# Reading the helical face of a WXG100 family protein: a three-helix binder, swap by swap

The most distinctive residue of this site is a tryptophan, the W of the Trp-Xaa-Gly motif that gives the WXG100 family its name. It lies on a long helical face of the target, a WXG100 family type VII secretion protein from Streptosporangiaceae. Everything below, structures and binding outcomes alike, was computed from modelled complexes; nothing was measured.

Target sequence: MGDRVAECRADMQAIHQAANEIENALESVDALCGPDVWSGPAGERFREEWQGHRTAIRSALDSIREQTDTIIARVQREEREREEARR

Starting binder, a minibinder of 85 residues: SNRDKIEKLVKELMEDSDDDSVESVIKKLKKAIKLLINVKELIIDYLERGGDEDDEPKDEDAIKKVSDGIDVLKKILKEFEDSSD

The two are predicted to dock like this:
């Protein structure tokens, strides 16, 4: 039943690429909220909060990438257990 | 398929203009939110099928972090939309 593992790997690869691309999109936010582009008290307050927001989003993306590894390992273990049970 | 939806959104986000306008950032954030929601749904689909009682607290933590990330992205999007009005 290698098809289940192969399907899972393809799904997790797509998820991994999604996390990477979302992280790349955050670079555009960094560029827009710089002091040369968004000046004044509102911009300064957003920049102070932005570091916390970016950290929270990055933590979510890291969790996603970590879960792809966990899910692959779980599916591989389940398939091995099914094969051993048939023996 | 869920993977096909995710792959399509990834390509759309990759192809977006790299300019720094507020309008461009709003478009990217909307796509990122939609993409992350689809990612969350696919992760949940796998966790519901295979999880047992010992895995449940860790699975719930991971899903909560993803949901918190979605909420933060929505907050940021609203801030940019409000500033552009």
């Amino acid at each position: 039943m290698g098809d289940r593992v192969a399907e899972c790997r393809a799904d997790m690869q797509a998820i991994h690429q999604a996390a990477n691309e979302i992280e790349n999109a955050l670079e555009s936010v960094d560029a827009l909220c710089g002091p040369d582009v968004w000046s004044g008290p509102a911009g300064e307050r957003f920049r102070e909060e932005w570091q916390g927001h970016r950290t929270a989003i990055r933590s979510a993306l890291d969790s996603i990438r970590e879960q792809t590894d966990t899910i692959i390992a779980r599916v591989q273990r389940e398939e091995r257990e099914r094969e051993e049970a048939r023996r | 398929s869920n993977r096909d939806k995710i792959e399509k959104l990834v390509k759309e986000l990759m192809e977006d203009s790299d300019d720094d306008s507020v309008e461009s950032v709003i478009k990217k954030l909307k796509k990122a939110i939609k993409l992350l929601i689809n990612v969350k749904e696919l992760i949940i689909d796998y966790l519901e099928r295979g999880g047992d009682e010992d895995d449940e607290p860790k699975d719930e933590d991971a899903i909560k972090k993803v949901s918190d990330g979605i909420d933060v992205l929505k907050k940021i999007l609203k801030e940019f939309e409000d500033s552009s009005d």

The motif tryptophan is target Trp50. In the starting model, binder Ile76 packed on it from helix 3, while Phe80 covered target Phe46. Helix 2 ran along target Ile15, Ile22 and Ile64, and helix 1 lay over Ala14 and Ala18. Each candidate below is compared with the reference, meaning the best design up to that point.

## The polar patch at target Asp11

The first candidate combined Arg3 to Glu with Tyr46 to Asn. Binder Arg3, on helix 1, formed a salt bridge with target Asp11 and a hydrogen bond to the backbone of Glu7. Tyr46, on helix 2, packed on Cys8, Asp11, Met12, Ile71 and Val75 and hydrogen-bonded to Asp11. The pair is predicted to be strongly deleterious, so the reference stayed as it was. No reliable placement was modelled, leaving no new contacts to read. A likely factor is charge: Glu3 would face acidic target residues where an arginine had been.

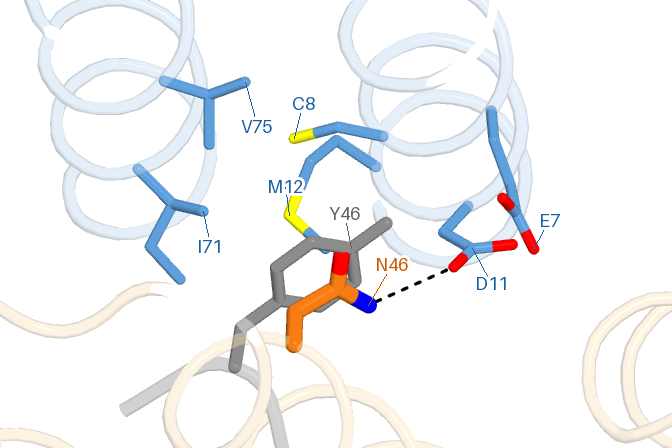
Tyr46 to Asn, with the old side chain in gray, the new one in orange and target residues including Cys8, Asp11 and Ile71 in blue. Dashes in these pictures mark polar contacts in a single prediction; the text counts only contacts that most of the models share.

## The first loop and helix 2, near Leu32 and Ser28

Next came Ser21 to Thr, in the loop after helix 1, and Glu56 to Gln, on helix 3. Ser21 only grazed target Leu32, and Glu56 had no lasting contact. This candidate ranks higher, and both swaps were carried into the reference. Thr21 still only grazed Leu32 and Gln56 still touched nothing steadily, so the contacts do not explain the gain.

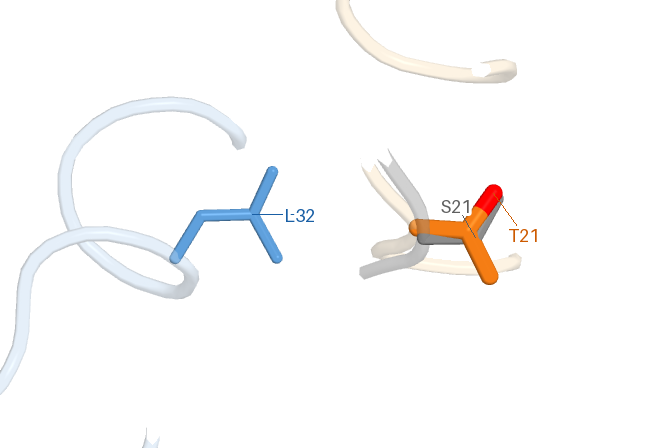
Ser21 to Thr beside target Leu32.

Two helix 2 swaps followed: Lys28 to Gln and Arg49 to Glu. Lys28 hydrogen-bonded to target Ser28; Arg49 had no steady partner. Predicted affinity falls sharply, and the reference was kept. With no dependable pose, the new contacts are unknown. Glutamine is shorter than lysine and uncharged, which may have cost the link to Ser28, but the pair was not separated.

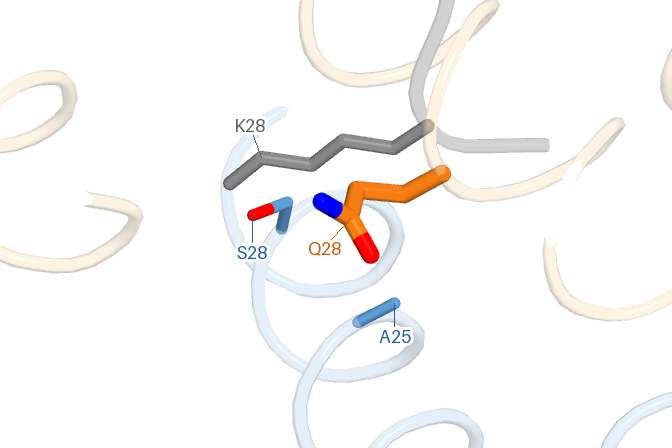
Lys28 to Gln, the variant laid onto the earlier pose, with target Ala25 and Ser28.

Another candidate joined Val25 to Ser, Leu36 to Tyr and Gly51 to Gln. On helix 2, Val25 packed on target Ser28 and Leu32, and Leu36 on Ile22. Gly51, in the following loop, came only marginally near Arg74. The modelled interaction gets much weaker, and the swaps were dropped. The binder settled in a different pose. There Tyr36 packed on Ile22, Ala25, Leu26, Trp50 and Ile57 and hydrogen-bonded to the backbone of Ala25 and Leu26, Gln51 packed on Trp38, and Ser25 made only glancing contacts. Tyrosine's bulk may have favored the shift; its many new contacts did not bring a better prediction.

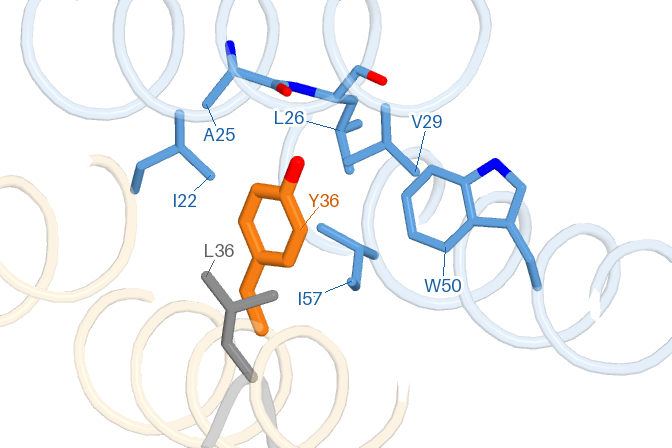
Leu36 to Tyr, the old binder laid onto the new pose, with target Ile22, Leu26, Trp50 and Ile57.

## Helix 2 between target Asp11 and Ile64

Tyr46 to Leu was paired with Glu79 to Ala. Tyr46 still held the Asp11 patch described above, while Glu79, on helix 3, packed on target Phe46 with the like-charged Glu49 close by. The combination is predicted to be severely damaging, and the reference did not change. No trustworthy pose emerged. Leucine is greasy but cannot hydrogen-bond to Asp11 through its side chain, a plausible part of the loss.

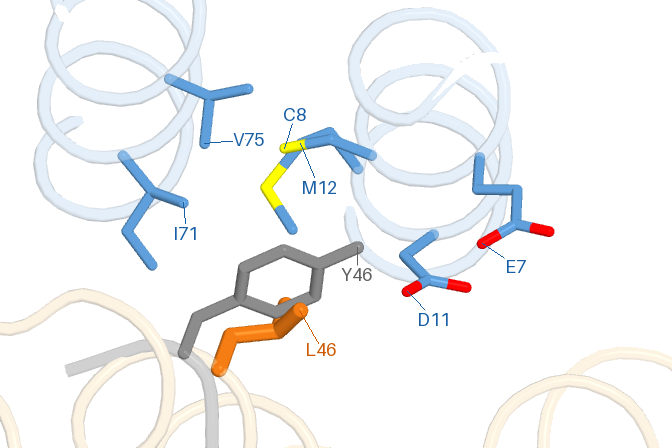
Tyr46 to Leu, with target Cys8, Asp11, Met12 and Ile71.

The following candidate carried Thr21 to Ile, Leu42 to Phe and Ile43 to Val. Thr21 grazed Leu32, Leu42 packed on target Asp11 and Ile15, and Ile43 packed on Ile64. It ranks far lower and was set aside. Its placement was too uncertain to show new contacts. One possibility is that the larger Phe42 did not fit a closely packed stretch, though any of the three could be responsible.

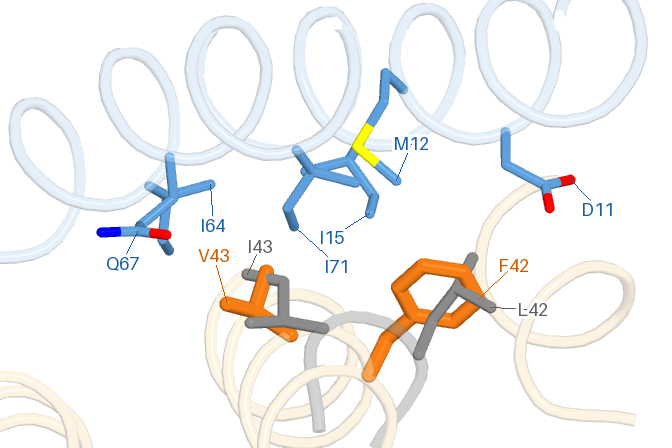
Leu42 to Phe and Ile43 to Val, the variant laid onto the earlier pose, with target Asp11, Ile15 and Ile64.

## Helix 3 from His53 to Trp38

Ile6 to Val, on helix 1, was tried with Val72 to Ile, on helix 3. Ile6 packed on target Ala14; Val72 packed on His53 and Ile57. The pair is predicted to be neutral, and the reference stood. Both new residues kept the old contacts, and binder Glu7 now packed on Ala14 as well. These side chains are similar in size and greasiness, which fits the small effect.

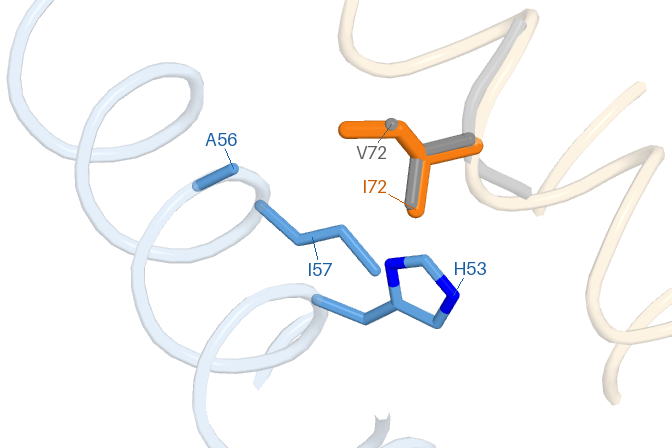
Val72 to Ile, with target His53, Ala56 and Ile57.

Lys58 to Gln and Ser83 to Lys, both on helix 3, came together. Lys58 had no steady contact, and Ser83 only brushed target Trp38. This candidate is predicted to be advantageous, and both swaps entered the reference. Gln58 remained without a steady partner, but Lys83 packed on Trp38, and Ile43 gained packing on Ile71. Lysine's longer chain can cover more of an aromatic ring than serine can, a likely contribution.

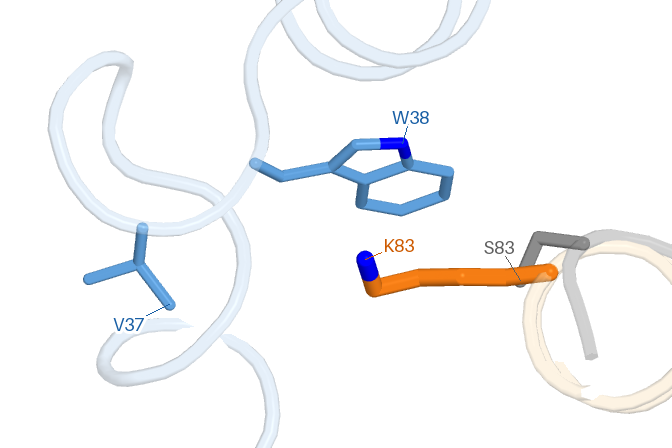
Ser83 to Lys, with target Val37 and Trp38.

## The charged end of helix 2

Val22 to Asp, Arg49 to Glu and Gly50 to Val were tested as a set. Val22, at the start of helix 2, only skimmed target Leu32; Arg49 and Gly50, at its far end, came only marginally near Glu78. Predicted affinity rises, and all three swaps were carried forward. Glu49 formed a salt bridge with target Arg4, and Val50 packed on Arg74 and Glu78, while Asp22 still only skimmed Leu32. Leu29 gained packing on Val29, although Leu13 lost Ala25 and Ile43 lost Ile71. The opposite charges of Glu49 and Arg4 offer a likely reason, but the set was never split.

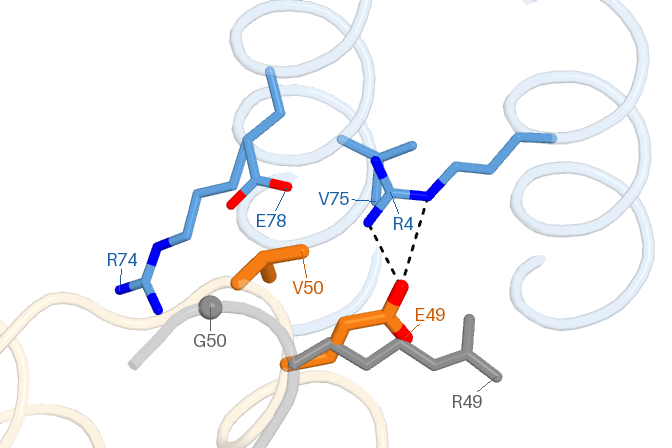
Arg49 to Glu and Gly50 to Val, with target Arg4, Arg74 and Glu78.

## Helices 1 and 2 along the Ile22 ridge

Met14 to Ile, Lys28 to Gln and Ile44 to Thr made up another candidate. Met14, on helix 1, packed on target Glu21; Lys28 hydrogen-bonded to Ser28; Ile44 had no steady contact. It is predicted to be highly deleterious and was not adopted. Ile14 lost its hold on Glu21, Gln28 merely grazed Ala25 and Ser28, and Arg3 lost its hydrogen bond to the Glu7 backbone. The lost polar links probably mattered, though their shares are unknown.

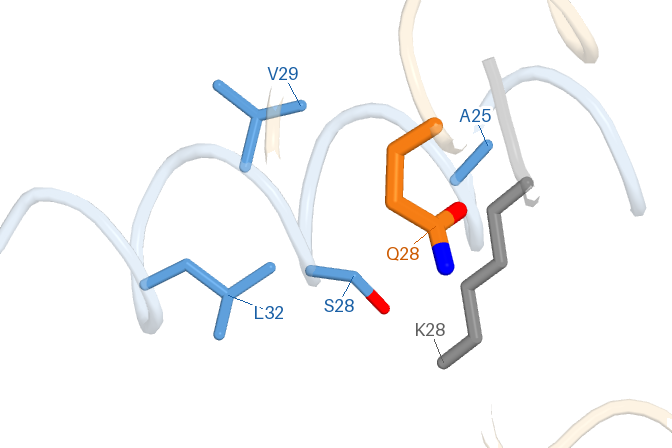
Lys28 to Gln, with target Ala25, Ser28 and Leu32.

Then Leu35 to Met, on helix 2, joined Val66 to Met, on helix 3. Leu35 packed on target Ala18 and Ile22, Val66 on Ile64. The modelled interaction gets far weaker, so the reference was retained. Met35 kept Ala18 but lost Ile22, while Met66 still packed on Ile64. Farther off, Arg3 lost its polar links to Glu7, and Leu13 lost Ile22. Methionine's more flexible chain may have disturbed the packing.

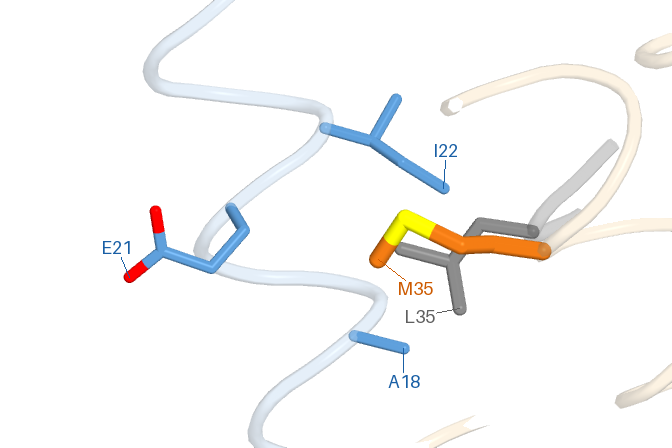
Leu35 to Met, with target Ala18, Glu21 and Ile22.

Ala32 to Ser, Val39 to Ile and Ile43 to Leu all altered helix 2. Ala32 packed on target Ile22; Val39 and Ile43 both packed on Ile15 and Ile64. Together they are predicted to be tolerated, with no real change in rank, and were not carried forward. All the old contacts at these positions survived, and Ile39 added Ala18, though Leu29 lost Val29. The swaps were modest in size, which probably explains the result.

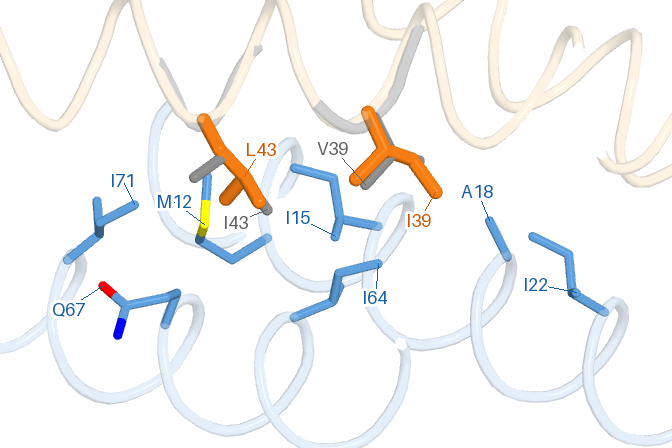
Val39 to Ile and Ile43 to Leu, with target Ile15, Ala18 and Ile64.

Thr21 to Leu was combined with Ala32 to Phe. Thr21 only grazed Leu32, whereas Ala32 sat against Ile22. This candidate is predicted to be very damaging and was discarded. The model gave no firm pose. Phenylalanine is much larger than alanine and may have been too bulky beside Ile22, although Leu21 cannot be cleared.

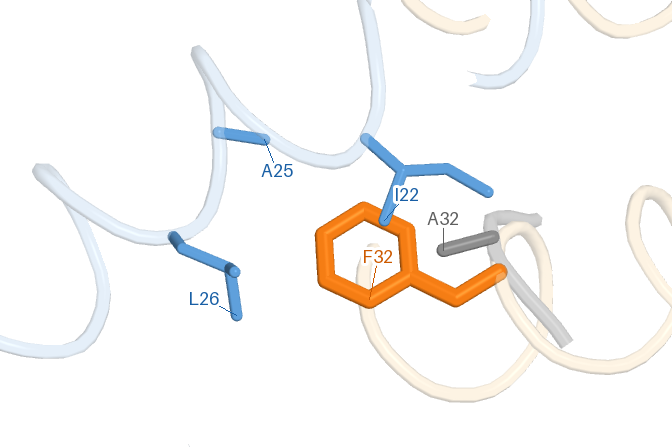
Ala32 to Phe, with target Ile22, Ala25 and Leu26.

Lys28 to Leu, Val39 to Tyr and Ile43 to Val were then introduced together. Lys28 held its hydrogen bond to Ser28, and Val39 and Ile43 packed on Ile15 and Ile64. The candidate ranks far below the reference, which was kept. Its contacts could not be read with confidence. Leu28 has no side-chain polar group to replace the hydrogen bond, one likely cost among several changes.

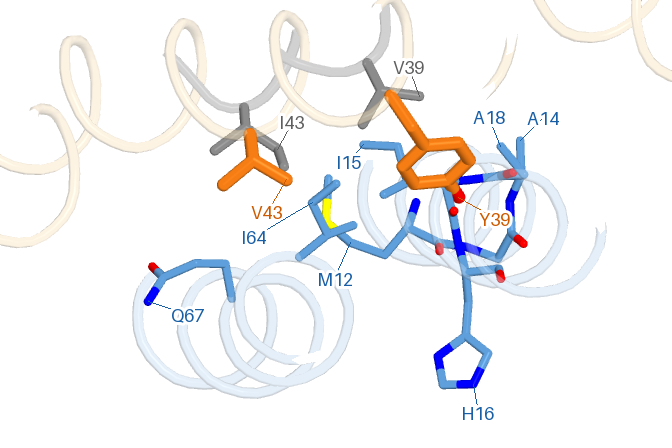
Val39 to Tyr and Ile43 to Val, the variant laid onto the earlier pose, with target Ile15, Ala18 and Ile64.

## Helix 3 beside Phe46 and Gln67

Leu47 to Ile, on helix 2, was paired with Glu79 to Ala, on helix 3. Leu47 packed on target Ile71 and Glu79 on Phe46. The outcome is predicted to be neutral, and neither swap was kept. Ile47 slipped to glancing contact with Gln67 and Arg74, but Ala79 still packed on Phe46, and Lys83 gained a hydrogen bond to the backbone of Leu32. That new bond may have offset the lost packing.

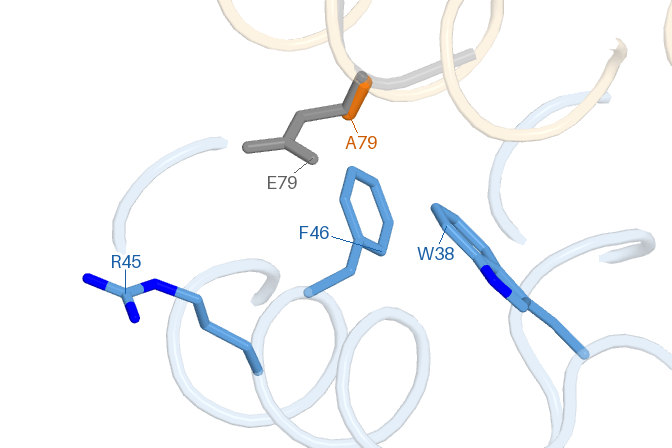
Glu79 to Ala, with target Trp38, Arg45 and Phe46.

Ser17 to Met, in the first loop, accompanied Ala62 to Thr, on helix 3. Ser17 had no steady contact; Ala62 packed on target Gln67, and its backbone hydrogen-bonded to Ser63. Predicted binding is essentially unchanged, and the reference remained. Met17 still found no partner. Thr62 packed on Ser63 and Gln67 and hydrogen-bonded to Gln67. Leu47 and Asp59 also gained contacts with Gln67, while Lys65 moved from Ser63 to Ala60. Threonine's hydroxyl suits a polar neighbor, but the local rearrangement brought no clear net gain.

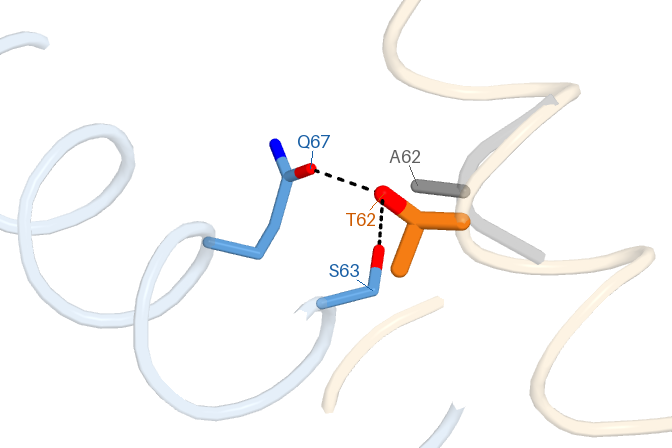
Ala62 to Thr, with target Ser63 and Gln67.

## Target Asp11 and Glu21

Leu13 to Phe, on helix 1, was joined to Tyr46 to Ile, on helix 2. Leu13 packed on target Glu21 and Ile22, and Tyr46 kept its packing and hydrogen bond at Asp11. The pair is predicted to be profoundly deleterious, leaving the reference in place. No settled pose was found. Isoleucine lacks both the aromatic ring and the hydroxyl of tyrosine, a probable handicap here, but Phe13 may share the blame.

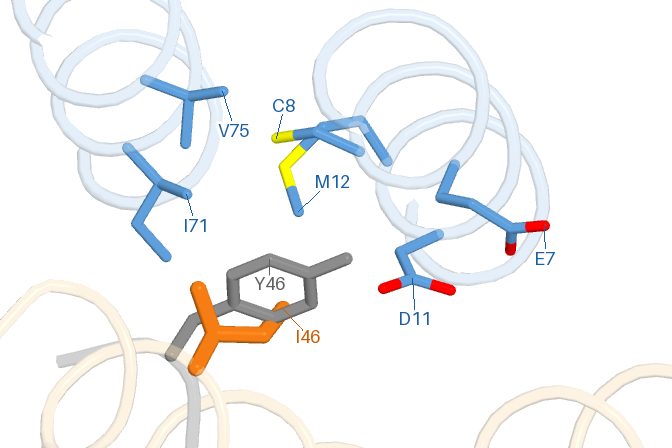
Tyr46 to Ile, with target Cys8, Asp11, Met12 and Ile71.

## The best design and what this target wants

The best design is the reference that gained Asp22, Glu49 and Val50, which also carries Thr21, Gln56, Gln58 and Lys83. It is predicted to bind far better than the start.

Final binder sequence: SNRDKIEKLVKELMEDSDDDTDESVIKKLKKAIKLLINVKELIIDYLEEVGDEDDQPQDEDAIKKVSDGIDVLKKILKEFEDKSD

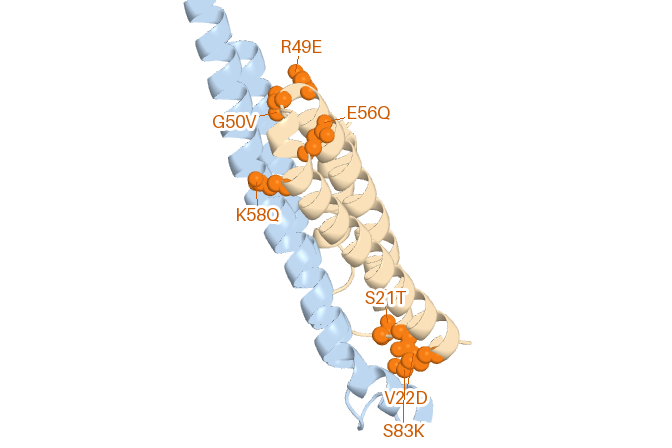
The whole final complex, target in pale blue and binder in pale orange, with the side chains that differ from the start as orange spheres.

The predictions favor an aromatic residue that can also hydrogen-bond at binder position 46, against target Asp11. Asn, Leu and Ile there all appeared in heavily damaging sets, always with a companion swap. Glu79 to Ala, one of those companions, was neutral in another pairing, which adds some weight to Tyr46. Arg3 suits the same acidic patch, though its reversal to Glu was tested only alongside a Tyr46 swap.

Lysine is favored at position 28, near target Ser28: sets with Gln or Leu there fell sharply, again never in isolation. Along Ile15, Ile22 and Ile64, helix 2 wants greasy side chains of moderate size. Ile39 and Leu43 were tolerated together, while Tyr39 and Val43 appeared only in damaging sets. Position 32 seems to want a small residue, since Ser was tolerated and Phe came with a steep loss. Leu35, Leu36 and Leu42 are best left alone until their swaps are tested singly.

On helix 3, Val72 and Ala62 accept modest changes. At the edges, the favored additions are Lys83 against Trp38, Glu49 facing Arg4, and Val50 beside Arg74 and Glu78, each credited only as part of its set. What to avoid is bulk in the packed middle of helix 2, lost polar partners at Asp11 and Ser28, and the assumption that more contacts mean a better prediction.